Q: A phenylalanine sits on a helix at this site, near a lysine-bearing loop. What protein is this, and what is the binder?

A: The target is a helix-turn-helix transcriptional regulator from Parasutterella, possibly just one domain of it, and the binder is an antibody Fv. All structures and outcomes here are model predictions, so experiments might show different effects on binding.

Q: These are the sequences I have.

Target: MSELNNDTTNIGAGKAAPICGVEGYLTKGSLCAFLGGKEKPLGKSTINDWMKERGFPRPIRLSQTLKLWRVSEVVQWVEAQASANDDYLEEAK

Starting antibody: VH: EVQLVQSGAEVKKPGESLKISCKGSGYSFTSYSIGWVRQMPGKGLEWMGIIYPDDSDTRYSPSFQGQVTISADKSISTAYLQWSSLKASDTAMYYCARDMGIGPTYYFWGQGTLVTVSS VL: DIQMTQSPSSLSASVGDRVTITCRASQSIGIFVNWYQQKPGKAPKLLIYAASYRASGVPSRFSGSGSGTDFTLTISSLQPEDFATYYCQQYWKLPVTFGQGTKVEVK

Predicted starting complex, target first:
Amino acid sequence: MSELNNDTTNIGAGKAAPICGVEGYLTKGSLCAFLGGKEKPLGKSTINDWMKERGFPRPIRLSQTLKLWRVSEVVQWVEAQASANDDYLEEAK
Amino acid sequence: EVQLVQSGAEVKKPGESLKISCKGSGYSFTSYSIGWVRQMPGKGLEWMGIIYPDDSDTRYSPSFQGQVTISADKSISTAYLQWSSLKASDTAMYYCARDMGIGPTYYFWGQGTLVTVSS
Amino acid sequence: DIQMTQSPSSLSASVGDRVTITCRASQSIGIFVNWYQQKPGKAPKLLIYAASYRASGVPSRFSGSGSGTDFTLTISSLQPEDFATYYCQQYWKLPVTFGQGTKVEVK
């Protein structure tokens, strides 16, 4: 999370206004906090499961240990899941 | 279609108990958190707390810790907000809301439950 | 707790006006800000999430911007249905907090 606050680019910051060529990015840790909130971040294994089974966006791999997710792709996927839930019924378990 | 349907309006006296409900439908109840938001007459929105129904993890705003209990019964896809002893200052509209999969970002809202507490 | 301070508390505007509402966080919160619209007697409606992304079905005249501590909601050309109260909300940290609201009224 501190990376989002100290980065002069768009990681975690995302440009709301349609400013051409500007894109926010998240590390896996920042992504988990973005999705679940700082105090209950999403599990990293859940991200892996989502990429494997539910079409969650894959990261840009900058090195063996550095992967970045585009905020715009993440939010597009999340909102598609939220809207598609009108057609998705799962019993409470 | 995702819906959150809240229980009906309540008129109560100070000292009485109350439990109001929020029934979720059209989605997997355990896949999303439910937050409770108070709005006093003529005032803004106040976050009261959140429950994660899958494991019953519950977090409260400090202003409401010890004042209310948030719970859920996942077998009937229902979240609850309850008071053991109401005060006149509890008079407000109470909303439940479901997140969209990005933390407490409240995409779906119940219609609200008006609670009136008067002596 | 993170305080969210909106400005102005109220404003009067005419149809067609450009309206700008600002929200300042008491500490840096990245893009962890949402904007809601609320009309009298109705539940709030999500307009903007993650500082800048429009929720599904929200007209393109609504836009959000900012990161860190300063955030802006803009209505590029106010329509009659836009007279309402607007709230910013952070979720960087619990407890979730809302701004005090900005009432947009008919001039």

How are residues named?

A: H: and L: mark the antibody's heavy and light chains, each numbered sequentially, and target residues have no prefix. The baseline is the best design so far, which each new design modifies and is compared with.

Q: What happens with isoleucine in place of H:Asp55 and leucine in place of L:Tyr91?

A: The design ranks far lower. In the baseline, H:Asp55 forms a salt bridge with Lys40, and L:Tyr91 hydrogen-bonds to the backbone of Phe34. Neither replacement can supply those bonds, and no reliable binding mode emerges. Either loss could be responsible.

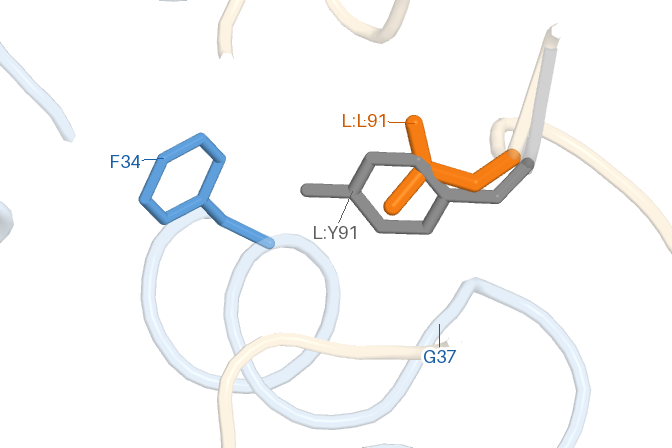
Leucine (orange) in place of L:Tyr91 (gray), overlaid on the baseline pose near target residues Phe34 and Gly37 (blue). Throughout, dashed lines are the polar contacts of just the one model drawn; the discussion ignores those that don't recur across predictions.

Q: And histidine in place of L:Tyr49, with tryptophan in place of L:Lys93?

A: This pair underperforms badly in silico. L:Tyr49, a framework residue, lies against Val75 and Glu79 and hydrogen-bonds to the latter, while L:Lys93 sits near the like-charged Lys38. The new complex is too uncertain to read, but the shorter histidine may fall short of Glu79, or tryptophan may crowd the loop.

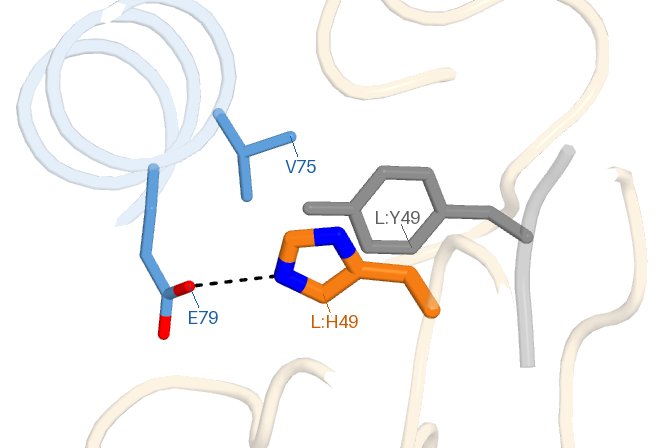
Histidine in place of L:Tyr49, with Val75 and Glu79.

Q: What about asparagine in place of H:Tyr52 and leucine in place of L:Ser28?

A: It ranks much lower. H:Tyr52 rests against Lys40, whereas L:Ser28 has no stable contact. With no trustworthy pose, losing the ring beside the lysine is only the likelier explanation.

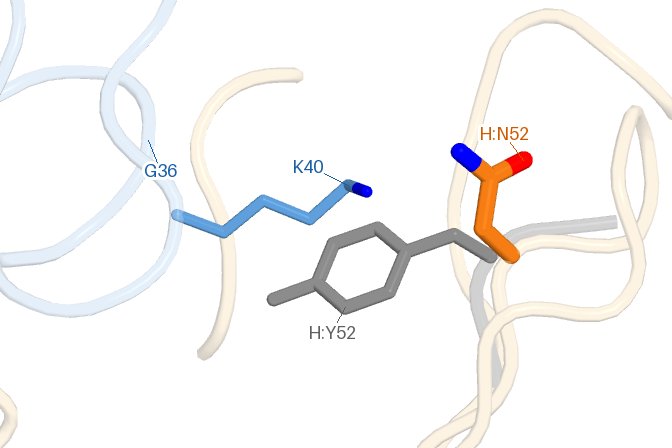
Asparagine in place of H:Tyr52, overlaid on the baseline pose near Gly36 and Lys40.

Q: Histidine in place of H:Tyr32, alone?

A: That underperforms in silico. The tyrosine hydrogen-bonds to Asn85, and histidine may be too short to do the same, though its placement is uncertain.

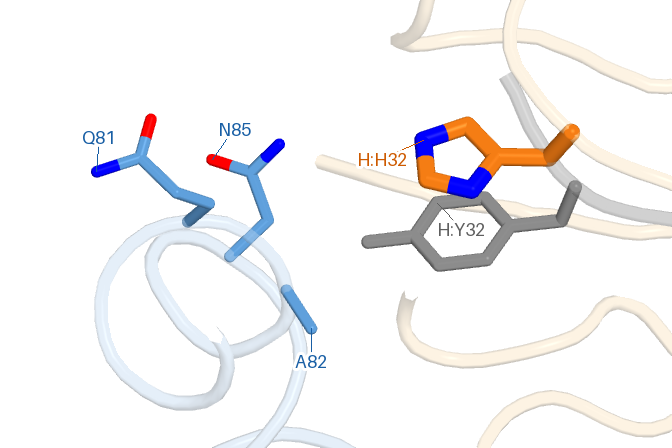
Histidine in place of H:Tyr32, with Gln81, Ala82 and Asn85.

Q: Serine in place of L:Gly30, plus proline in place of L:Ala55?

A: The ranking is about level, so the baseline stays. Neither residue at L:30 makes a steady contact, and proline only grazes Glu79, as alanine does. The pose shifts, costing Glu79 its hydrogen bond from H:Tyr107 and its packing with L:Tyr49, but also separating L:Lys93 from Lys38. These effects may cancel.

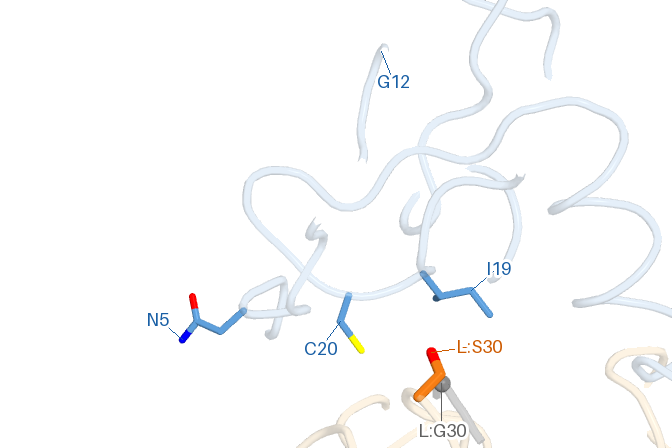
Serine in place of L:Gly30, with Asn5, Gly12, Ile19 and Cys20.

Q: How does alanine in place of H:Gly103 fare?

A: Far lower in the ranking. This CDR-H3 glycine makes a backbone-to-backbone hydrogen bond with Leu35, and with alanine the model cannot settle on a complex. Such a close approach probably leaves no room for a methyl group, or needs a backbone shape that favors glycine.

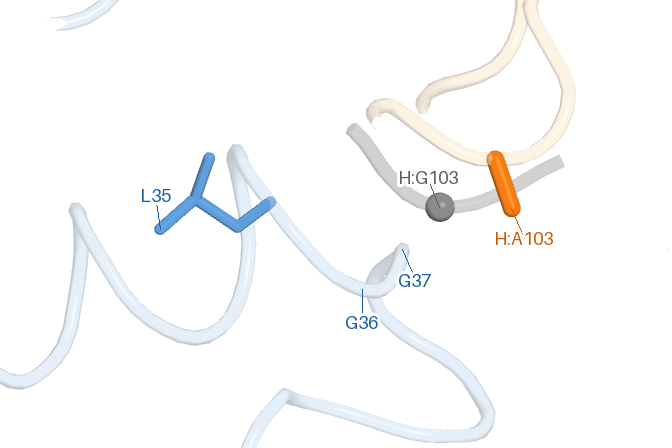
Alanine in place of H:Gly103, with Leu35, Gly36 and Gly37.

Q: Aspartate in place of H:Tyr52, together with serine in place of H:Gly101?

A: The design underperforms heavily in silico and yields no dependable pose. Aspartate complements the charge of Lys40 but lacks the ring that lies against it. H:Gly101 brushes Leu35 and Val78, so serine might also crowd that spot.

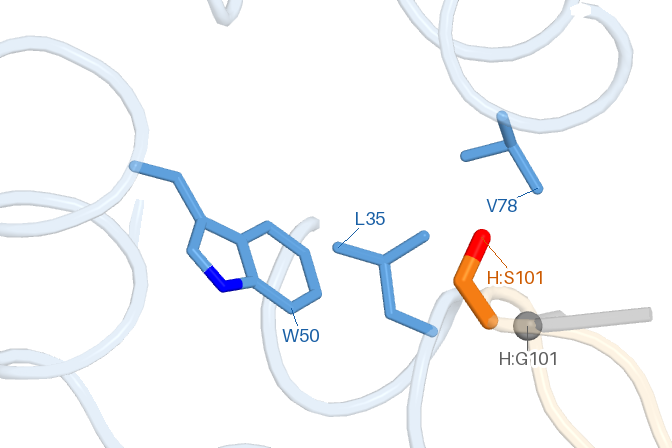
Serine in place of H:Gly101, overlaid on the baseline pose near Leu35, Trp50 and Val78.

Q: Phenylalanine in place of L:Ile31?

A: This one outperforms the baseline in silico and replaces it. Isoleucine only skims Phe34 and Val71, while the larger ring nestles against both, plausibly covering more of this hydrophobic patch. As the pose shifts, H:Gly103 gains a backbone hydrogen bond with Phe34, and H:Tyr107 reaches Ser83.

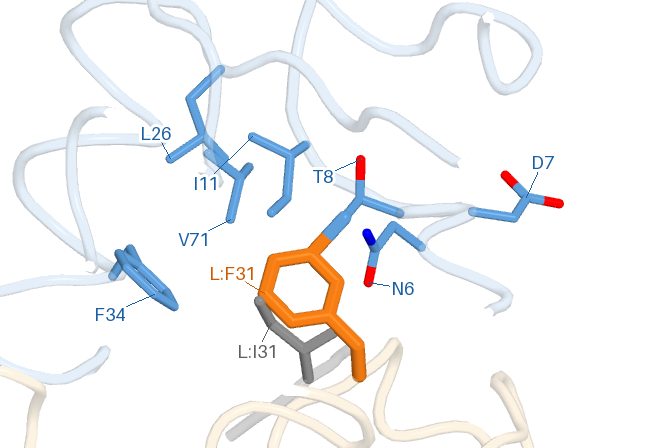
Phenylalanine in place of L:Ile31, with target residues including Leu26, Phe34 and Val71.

Q: Phenylalanine in place of H:Tyr52 and leucine in place of H:Phe108?

A: They rank far lower. H:Phe52 still lies against Lys40, but H:Leu108 gives up light contact with Ala82 and Ser83. The pose moves, breaking the bond between H:Gly103 and Phe34 and the packing of L:Tyr49 against Glu79. The missing hydroxyl or a less supported CDR-H3 could be the cause.

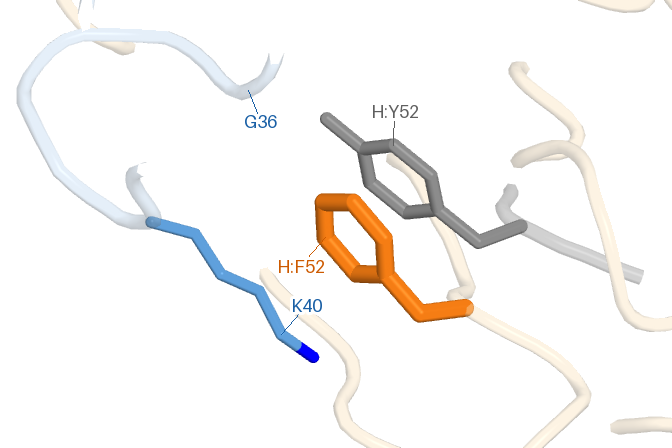
Phenylalanine in place of H:Tyr52, with Gly36 and Lys40.

Q: Arginine in place of L:Tyr49?

A: By itself, it underperforms sharply in silico, leaving the binding mode unresolved. Arginine could in principle pair with Glu79, but tyrosine both bonds to it and covers Val75. That combination seems to matter more than opposite charge.

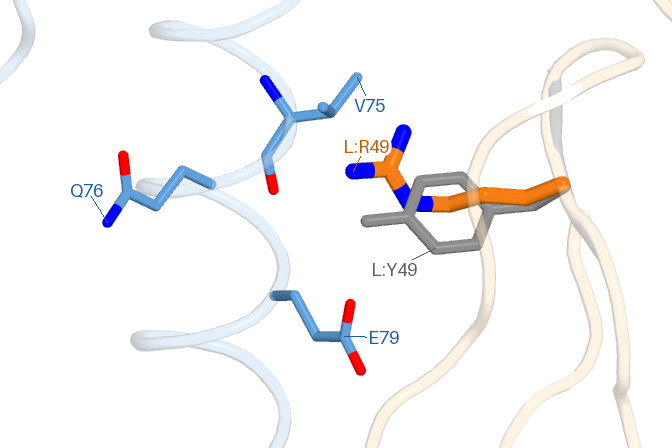
Arginine in place of L:Tyr49, overlaid on the baseline pose near Val75, Gln76 and Glu79.

Q: Tyrosine in place of L:Phe32, with serine in place of L:Lys93?

A: The design ranks higher, and both mutations carry forward. In a shifted pose, tyrosine keeps the ring contact with Phe34, and serine lightly touches Lys38 and Glu39. Removing a positive charge beside Lys38 may relieve repulsion, though neither mutation's share is isolated.

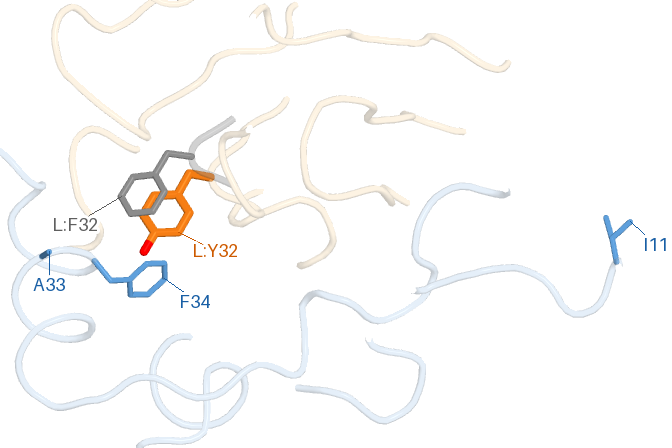
Tyrosine in place of L:Phe32, with Ile11, Ala33 and Phe34.

Q: Glutamate in place of H:Tyr52 and leucine in place of L:Tyr32?

A: Much lower is where this ranks. It removes two rings, one against Lys40 and one against Phe34, and no credible pose remains to show which matters more.

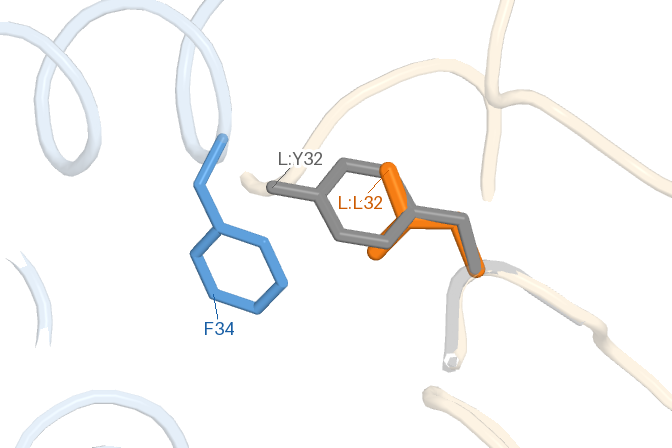
Leucine in place of L:Tyr32, overlaid on the baseline pose near Phe34.

Q: Aspartate in place of H:Tyr52, now with arginine in place of L:Ser93?

A: In silico it underperforms by a wide margin. Lys40 again loses its tyrosine neighbor, and arginine restores positive charge where serine skims Lys38 and Glu39. Both could hurt, but the predicted arrangement is unreliable.

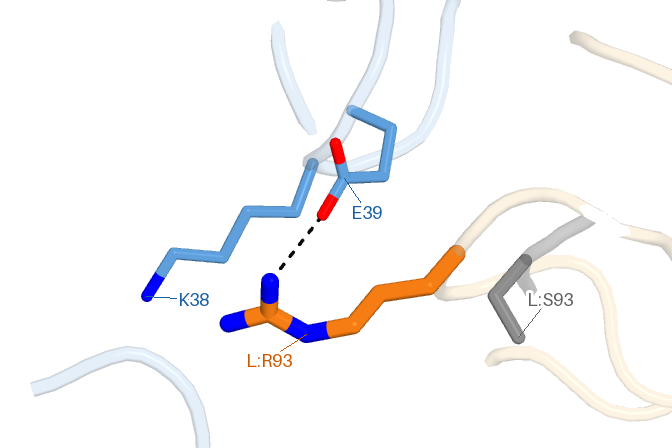
Arginine in place of L:Ser93, with Lys38 and Glu39.

Q: Alanine in place of H:Asp54 and phenylalanine in place of L:Tyr91?

A: Together they outperform the baseline in silico, and both are kept. Position H:54 makes no steady contact before or after. L:Tyr91 by now only grazes Phe34, whereas phenylalanine sits snugly against it as the pose adjusts. Dropping the hydroxyl may permit closer packing, although the alanine could contribute indirectly.

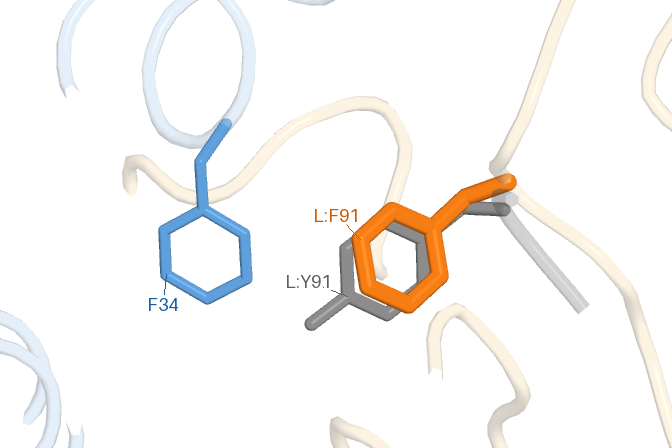
Phenylalanine in place of L:Tyr91, with Phe34.

Q: Leucine in place of both L:Tyr32 and L:Ala55?

A: The ranking is essentially unchanged, and neither is kept. L:Leu32 maintains contact with Phe34, hinting that the earlier drop involving it owes more to H:Glu52. L:Leu55 presses against Glu79 more fully than alanine. In the shifted pose H:Phe108 gains contact with Ala82, but H:Tyr107 loses its hydrogen bond and packing with Glu79, perhaps an even trade.

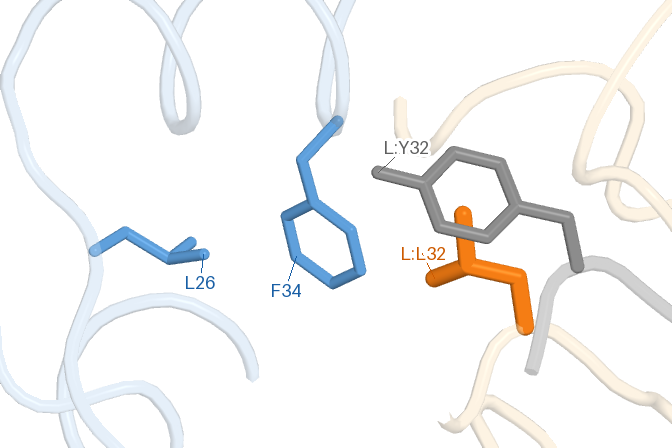
Leucine in place of L:Tyr32, with Leu26 and Phe34.

Q: Which design is best overall?

A: The one carrying H:Ala54, L:Phe31, L:Tyr32, L:Phe91 and L:Ser93. It ranks far higher than the start, with a confidently predicted interface.

Final antibody: VH: EVQLVQSGAEVKKPGESLKISCKGSGYSFTSYSIGWVRQMPGKGLEWMGIIYPADSDTRYSPSFQGQVTISADKSISTAYLQWSSLKASDTAMYYCARDMGIGPTYYFWGQGTLVTVSS VL: DIQMTQSPSSLSASVGDRVTITCRASQSIGFYVNWYQQKPGKAPKLLIYAASYRASGVPSRFSGSGSGTDFTLTISSLQPEDFATYYCQQFWSLPVTFGQGTKVEVK

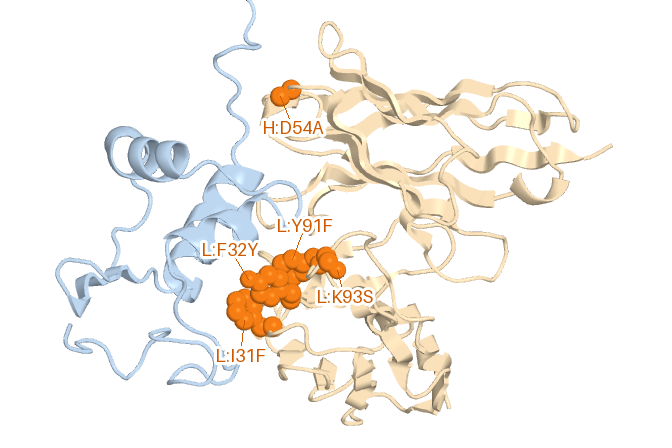
The whole final complex, with the target pale blue, the antibody pale orange and side chains that differ from the start as orange spheres.

Q: What does this target want from a binder?

A: The predictions favor a hydrophobic cradle around Phe34, with phenylalanines at L:31 and L:91, a ring or possibly leucine at L:32, and H:Ile102 spanning Phe34, Val75 and Val78. Glycine at H:103 lets the backbones meet. Along the helix bearing Val75 and Glu79, they favor tyrosines at L:49, L:53 and H:107, and H:Tyr32 is also worth keeping.

At the loop, the favored arrangement has H:Asp55 and H:Asp57 pairing with Lys40, H:Tyr52 alongside, and a small neutral residue at L:93. Every design replacing H:Tyr52 ranks far lower, though each carries a second mutation. The predictions argue against adding a side chain at H:103, trading interface tyrosines for charged or smaller polar residues and, more tentatively, placing positive charge beside Lys38.